# A helical minibinder against a WWE3 nucleotidyl transferase domain

The target, a polymerase nucleotidyl transferase domain-containing protein from a candidate division WWE3 bacterium: MNERLNIDNTFIDEFCINKGIAYLGLFGSFARNEQTPTSDVDVLIDFDYPQSLFGLSRIKSALETQFGRPVDLVTRTSLKPTIKPYIEKDIQTLYEKR

The starting binder, 83 residues long: QEEEEEEEEELSEFDREEEELLRRLKMRFEEAKIEAEAYYAEGNMSKEEAYKELNNMKDIIATQIKHFRKFNRILREERALQQ

Predicted starting complex, target first:
Amino acid sequence: MNERLNIDNTFIDEFCINKGIAYLGLFGSFARNEQTPTSDVDVLIDFDYPQSLFGLSRIKSALETQFGRPVDLVTRTSLKPTIKPYIEKDIQTLYEKR
Amino acid sequence: QEEEEEEEEELSEFDREEEELLRRLKMRFEEAKIEAEAYYAEGNMSKEEAYKELNNMKDIIATQIKHFRKFNRILREERALQQ
Repeated sequence: MNERLNIDNTFIDEFCINKGIAYLGLFGSFARNEQTPTSDVDVLIDFDYPQSLFGLSRIKSALETQFGRPVDLVTRTSLKPTIKPYIEKDIQTLYEKR
Repeated sequence: QEEEEEEEEELSEFDREEEELLRRLKMRFEEAKIEAEAYYAEGNMSKEEAYKELNNMKDIIATQIKHFRKFNRILREERALQQ
């Protein structure tokens, strides 16, 4: 089984633009290359505008389809500033709005 | 004395922050459930899709709580080692 994510940069760019995503990044085991066959994909996400939980649900489903694995979606706005260094030290940026 | 008071204050702060997070997530879930029900009632998704979206919303909430607790635990442990 291929433990690495199959990342299509064209899909990611188009998806993020269409969904109003300002930032999309991997953290946790996939960012550190420590994933196992059962690891969820930890994703940090931020938006141009606030998203409802229903909107987040649809984005989670789309990312799971693309990655072929469960996605743990974390919004940047749900994190305290003091936690930021712990996530950002290993983060792998997939998309960042100019 | 001062060290013990700061530690108790920090733990109480983390508990208050968690209570507020849980309250906000519960309110956001109820708002999102209403949104999903309207989408279903309008014929914009099937019943199976509605159950999937509800489960996804619960998973997102669980993930946010999990990471909140994990990072608070890290912060507490780091401050304890400084003493």

The site on the target comprised a helix bearing Leu53, Phe54, Ser57 and Arg58, a strand from Asp72 to Thr75, a stretch including Ser78 and Lys80, and a hydrophobic patch of Ile83, Tyr86 and Ile87. The binder faced it with two helices joined by a loop.

All structures, and all verdicts on whether binding improved, declined or held, came from computation rather than measurement. Each mutant was made from the best binder so far, called the template, and compared with it.

## Along the binder's second helix

Phe71Leu was computed to be unfavorable. The binder's phenylalanine had spanned the target's Ile83, Tyr86 and Ile87, whereas leucine reached only Ile83. The smaller side chain probably covered too little of this broad patch.

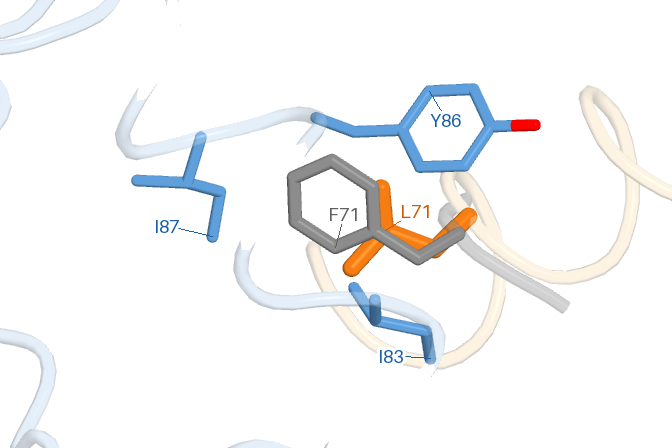
Phe71Leu beside target Ile83, Tyr86 and Ile87, with the old side chain gray, the new one orange and target residues blue. Only one of the repeated predictions is pictured each time, with dashes for its possible hydrogen bonds; some don't hold up in repeat predictions, and the text doesn't count them.

Asp59Asn + Thr63Ser + Phe71Ile was expected to hurt. Isoleucine held the target's Ile83 and Tyr86 but missed Ile87, and serine lacked the threonine's hydrogen bond to target Asp72. Binder position 59 remained marginal. Reduced coverage at 71 was again a plausible cause, though it was not isolated.

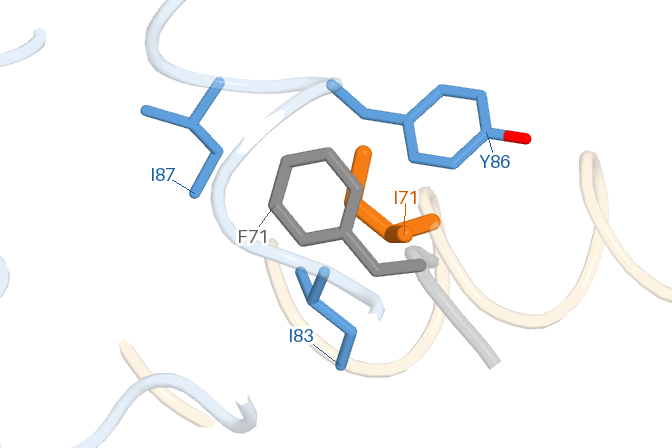
Phe71Ile with target Ile83, Tyr86 and Ile87.

Ile61Val was computed to be favorable and became the template. The shorter side chain only grazed the target's Leu53, which lost contact with binder Ile60 and gained it with binder Arg28. This exchange offered no clear explanation for the improvement.

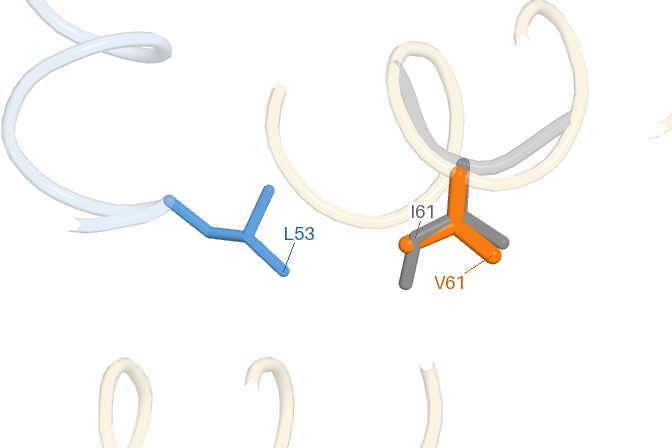
Ile61Val next to target Leu53.

Leu25Phe + Thr63Ala + Gln64Asn was expected to help, and all three were carried forward. Glutamine had hardly engaged the target, but asparagine hydrogen-bonded to the backbone of its Leu73 and Thr75, and to Ser78, while resting against Val74. A short amide suits an exposed strand because it can both donate and accept hydrogen bonds. Phenylalanine settled against target Leu53 and Ser78, and alanine stayed against Asp72 without the hydrogen bond. Binder Leu21 and Phe68 also gained contacts, so the credit could not be divided.

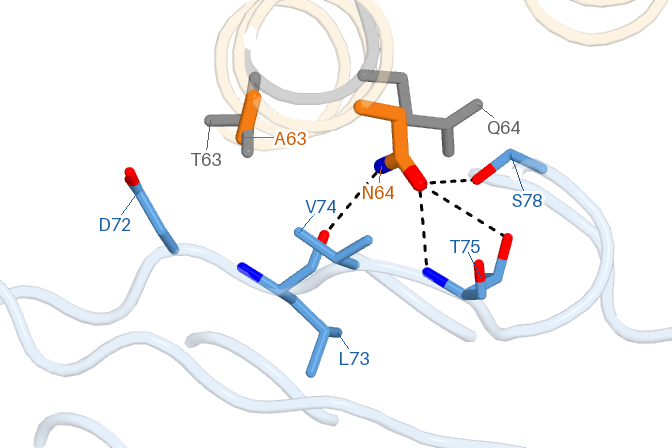
Gln64Asn and Thr63Ala along target Asp72, Leu73, Val74, Thr75 and Ser78.

## Around the target's Phe54 and Tyr86

Arg24Thr + Glu53Tyr + Met57Val + Ile60Gly was computed to be strongly unfavorable, and the binder could not be placed reliably. In the template, Glu53, Met57 and Ile60 had all gripped the target helix carrying Leu53 and Phe54, while Arg24 made no lasting contact. Glycine at 60 may have both emptied a hydrophobic site and loosened the binder's helix.

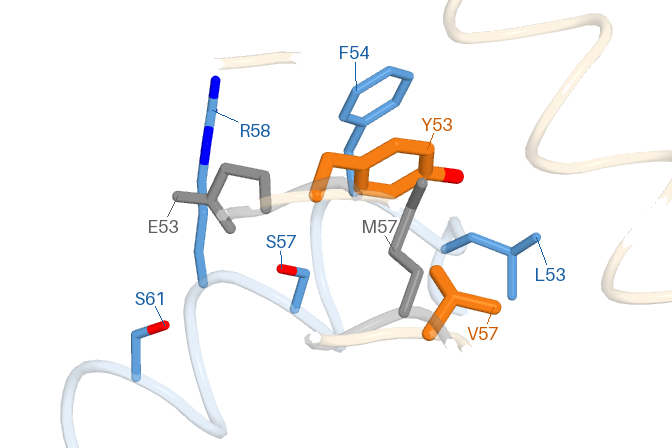
Glu53Tyr and Met57Val near target Leu53, Phe54, Ser57 and Arg58.

Glu78Asp came out essentially neutral in the computation and was not kept. Aspartate still lay against the target's Tyr86 and added a hydrogen bond to it. A bond at this edge may have gained little over one to water.

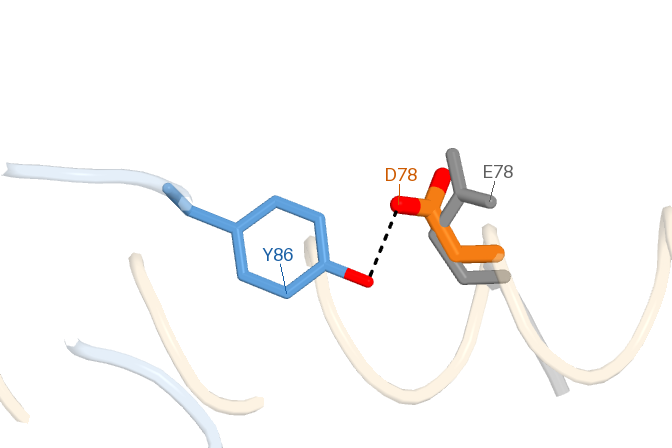
Glu78Asp beside target Tyr86.

Phe14Tyr + Ala32Val + Asn72Asp + Glu78Val was expected to hurt badly, and gave no trustworthy model of the complex. Binder Ala32 had sat against the target's Leu53 and Phe54, where a branched valine might not have fitted. Binder Glu78 had touched target Tyr86, while Phe14 and Asn72 had only brushed target Lys80. The cause remained uncertain.

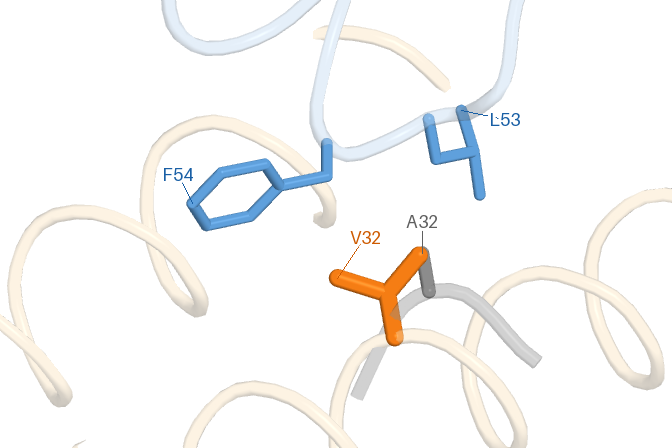
Ala32Val facing target Leu53 and Phe54.

For Met57Glu + Ile74Leu + Leu75Gln + Glu78Asp, the computed effect was very unfavorable. Glutamate largely let go of the target's Leu53 and Phe54, and binder Phe25, Phe29 and Ala32 lost contacts there too, suggesting that this oily surface resisted a charge. Leucine at 74 drew back from target Tyr86, and glutamine at 75 left target Ile83. New hydrogen bonds from binder Gln75 and Asp78 to target Thr82 and Tyr86 did not compensate.

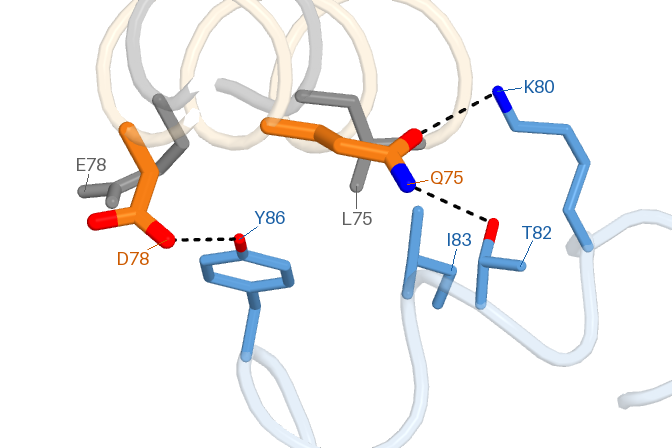
Leu75Gln and Glu78Asp with target Lys80, Thr82, Ile83 and Tyr86.

Phe25Tyr + Glu35Ser + Met57Ser + His67Asn was expected to hurt. Serine at 35 lost the hydrogen bond to the target's Ser52, and serine at 57 no longer reached Phe54. Tyrosine added a hydrogen bond to target Ser78, and asparagine preserved the histidine's contacts with target Phe27 and Val74. The two shortened side chains were therefore the likelier culprits.

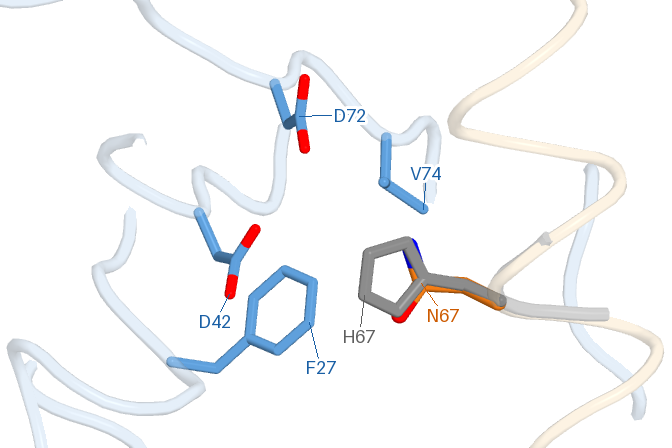
His67Asn among target Phe27, Asp42, Asp72 and Val74.

Ile60Val left predicted binding about the same, so isoleucine stayed. Valine gave up the target's Ser57 but held Leu53, Leu56 and Lys60, apparently enough to preserve the hydrophobic fit.

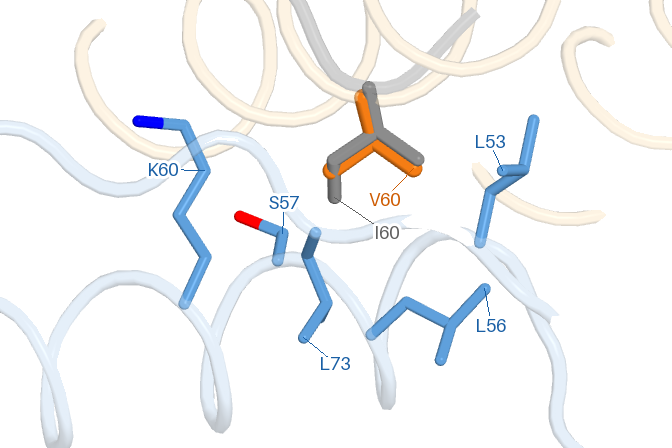
Ile60Val with target Leu53, Leu56, Ser57, Lys60 and Leu73.

Tyr39Glu was expected neither to help nor to hurt, and was set aside. Glutamate lay against the target's Phe54 as tyrosine had, so an aromatic ring seemed dispensable at this position.

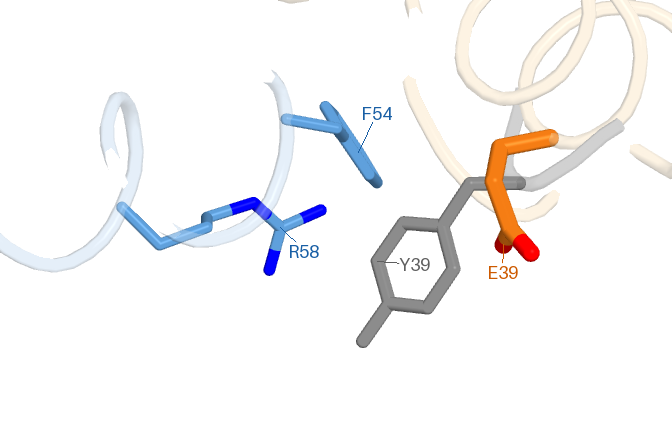
Tyr39Glu near target Phe54 and Arg58.

## The target's strand and Ile83 patch

Glu35Ser + Tyr39Phe + Asn64Asp + Phe71Lys was computed to be highly unfavorable. Aspartate kept a hydrogen bond to the target's Ser78 but lost those to the Leu73 and Thr75 backbone, consistent with a carboxylate's inability to donate. Lysine abandoned target Leu79, Ile83 and Ile87 for Tyr86. Serine disengaged from the target, while phenylalanine at 39 still met its Phe54. Several parts of the interface thus weakened at once.

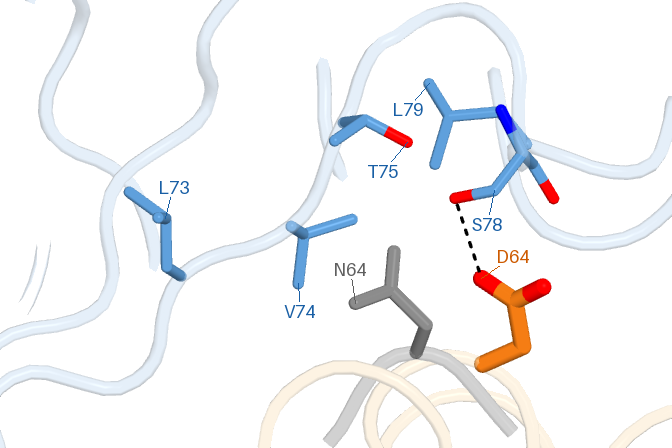
Asn64Asp beside target Leu73, Val74, Thr75 and Ser78.

Phe25Val + Val61Phe + His67Arg + Phe71Met was expected to do serious harm, and the binding arrangement could not be modelled with confidence. It removed binder rings that had met the target's Leu53, Phe27 and Ile83. It also added bulk at 61, where a smaller residue had earlier been preferred. Any of these could have contributed.

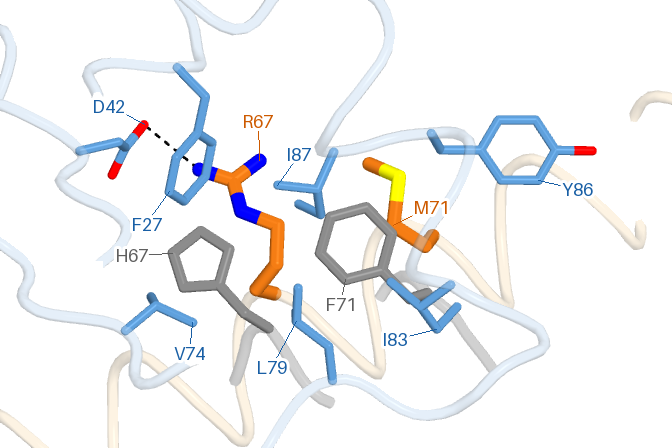
His67Arg and Phe71Met with target Phe27, Val74, Ile83 and Tyr86.

Leu21Ser + Glu35Ile + Tyr39His + Phe71Trp was computed to be markedly unfavorable. Tryptophan retained the phenylalanine's contacts and extended to the target's Phe27 and Val74, but binder positions 21 and 64 stopped packing against target Ser78. Isoleucine and histidine both touched target Phe54, although isoleucine could not hydrogen-bond to Ser52. Wider coverage at 71 did not rescue the combination, and its own effect stayed unknown.

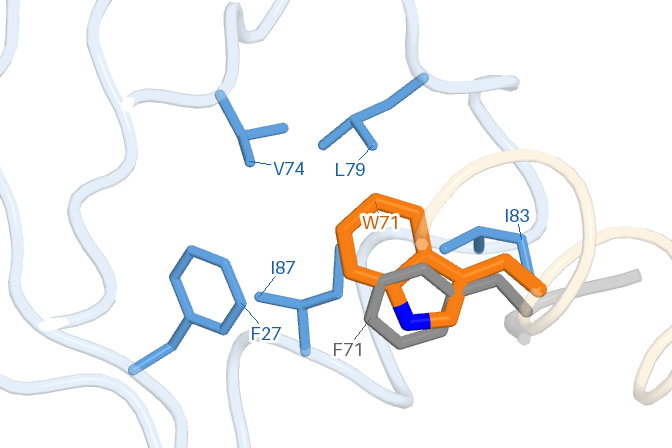
Phe71Trp among target Phe27, Val74, Leu79, Ile83 and Ile87.

## The target's Leu53 and the polar rim

Phe25Met made little computed difference and was not adopted. Methionine only skimmed the target's Leu53 and Ser78, which suggested that the phenylalanine's contacts there were not essential.

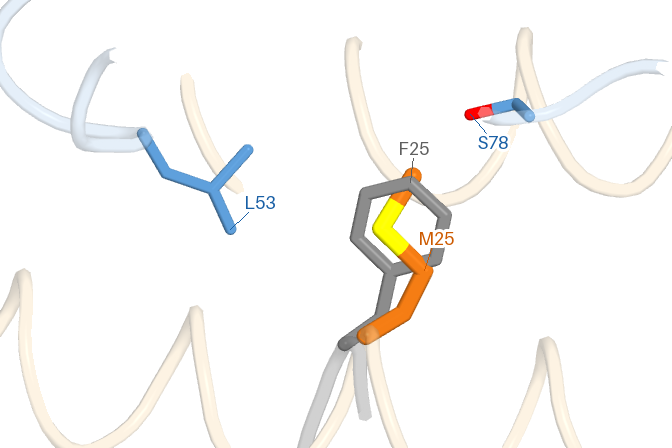
Phe25Met with target Leu53 and Ser78.

Met45Ile + Glu53Ala + Leu75Gln was expected to hurt. Isoleucine still touched the target's Phe54. Alanine met target Leu53 and Phe54 but gave up the bonds to Ser57 and the salt bridge to Arg58. Glutamine traded contact with target Ile83 for hydrogen bonds to Lys80 and Thr82. Binder Leu21, Phe25 and Arg28 also lost interactions, leaving no single clear cause.

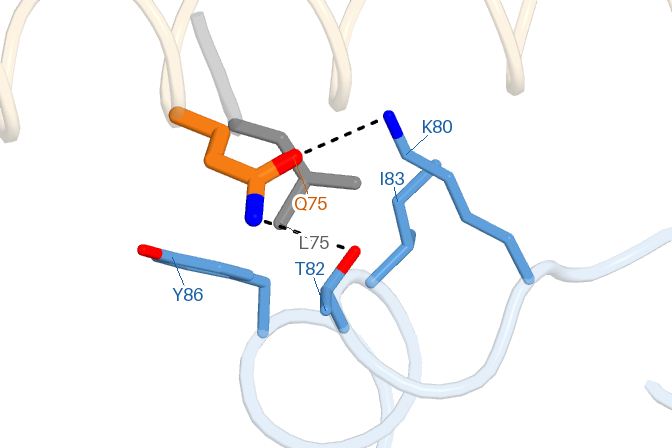
Leu75Gln near target Lys80, Thr82, Ile83 and Tyr86.

Ala32Gly + Glu53Ala + Phe68Asn + Glu78Asp was computed to be favorable and became the template. Asparagine replaced a contact with the target's Lys80 by a hydrogen bond to the Ser78 backbone, and aspartate bonded to target Tyr86. Alanine again lacked the salt bridge to target Arg58, but binder Tyr39 now hydrogen-bonded to that arginine. Glycine kept only a faint touch on target Phe54. Glu78Asp had been neutral alone, so the gain probably involved the other mutations, and the salt bridge appeared expendable.

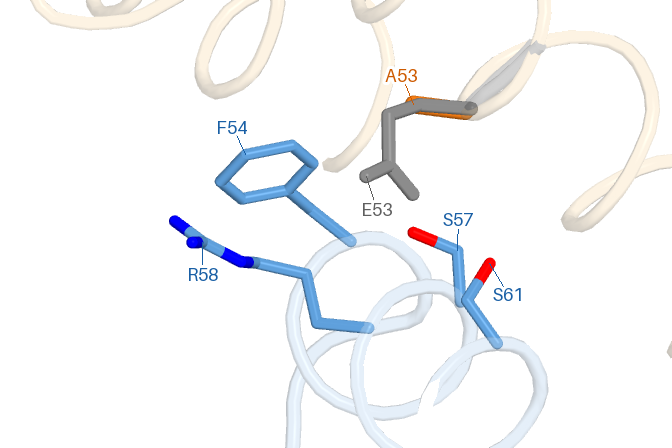
Glu53Ala facing target Phe54, Ser57, Arg58 and Ser61.

Glu17Ile + Glu35Asp + Met45Tyr + Lys66Arg was expected to hurt severely. Isoleucine forfeited the salt bridge to the target's Lys80, and aspartate, seemingly too short, lost Ser52 and Phe54. Tyrosine left target Phe54 for Arg58, while arginine preserved the salt bridge to target Asp72. Binder Phe25 and Arg28 also slipped off target Leu53, further uncovering that hydrophobic surface.

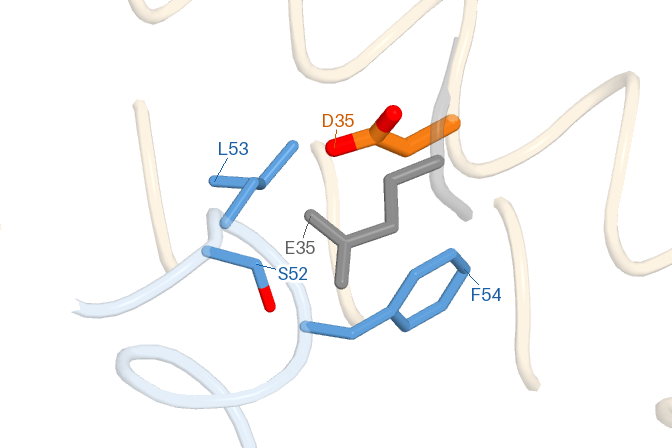
Glu35Asp beside target Ser52, Leu53 and Phe54.

Arg24Lys + Met27Ile + Asn72His was computed to be roughly neutral and was not retained. Binder positions 24 and 27 had no stable contact before or after. Histidine lost the hydrogen bond to the target's Lys80, perhaps offset by a new one from binder Asn68 to that residue's backbone.

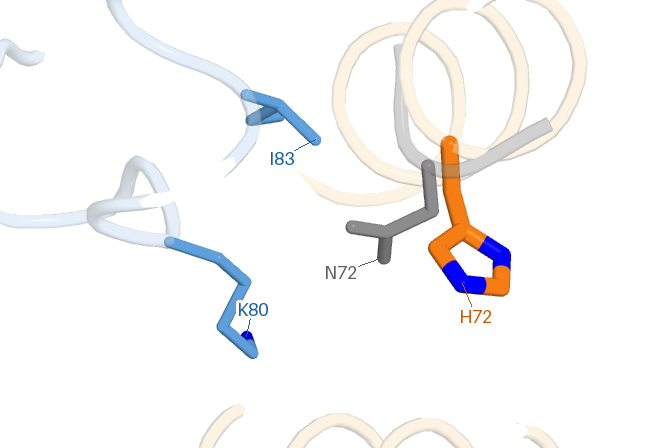
Asn72His with target Lys80 and Ile83.

## The interface as a whole

The best design carried Leu25Phe + Ala32Gly + Glu53Ala + Ile61Val + Thr63Ala + Gln64Asn + Phe68Asn + Glu78Asp. It was computed to be far more favorable than the start, with a confidently predicted interface.

Its sequence: QEEEEEEEEELSEFDREEEELLRRFKMRFEEGKIEAEAYYAEGNMSKEEAYKALNNMKDIVAANIKHNRKFNRILREDRALQQ

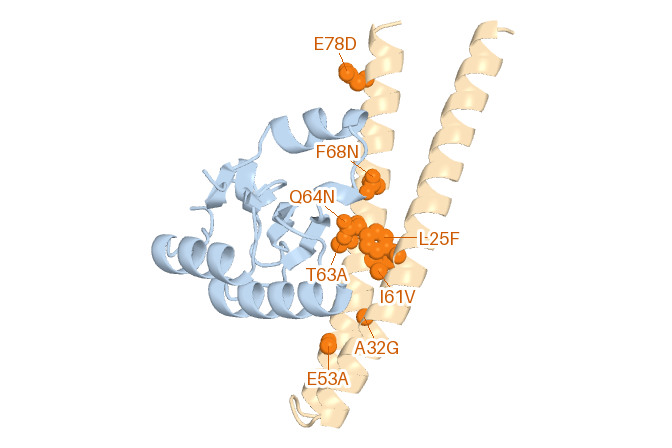
The final complex, with the target pale blue, the binder pale orange and side chains that differ from the start as orange spheres.

The predictions favored hydrophobic cover on two target patches, with polar bonds between them. Against the target's Ile83, Tyr86 and Ile87, the preferred binder residue was Phe71, flanked by Ile74 and Leu75. Around the target's Leu53 and Phe54, the best design used Met57, isoleucine at 60 (valine also served) and the small Val61. Between the patches, the short amides of binder Asn64 and Asn68 bonded to the target backbone, and His67 lay against target Phe27 and Val74. At the rim, binder Glu35 reached target Ser52, while Glu17 and Lys66 paired with target Lys80 and Asp72. Binder positions 25, 39 and 78 each tolerated a substitution.

The predictions argued most directly against shrinking binder Phe71. From combined mutants only, they also cautioned against polar residues at 57 or 75, glycine at 60, aspartate at 64, bulk at 32 or 61, and replacing Glu35. Extra hydrogen bonds did not reliably improve predicted binding, particularly when hydrophobic contact was lost alongside them.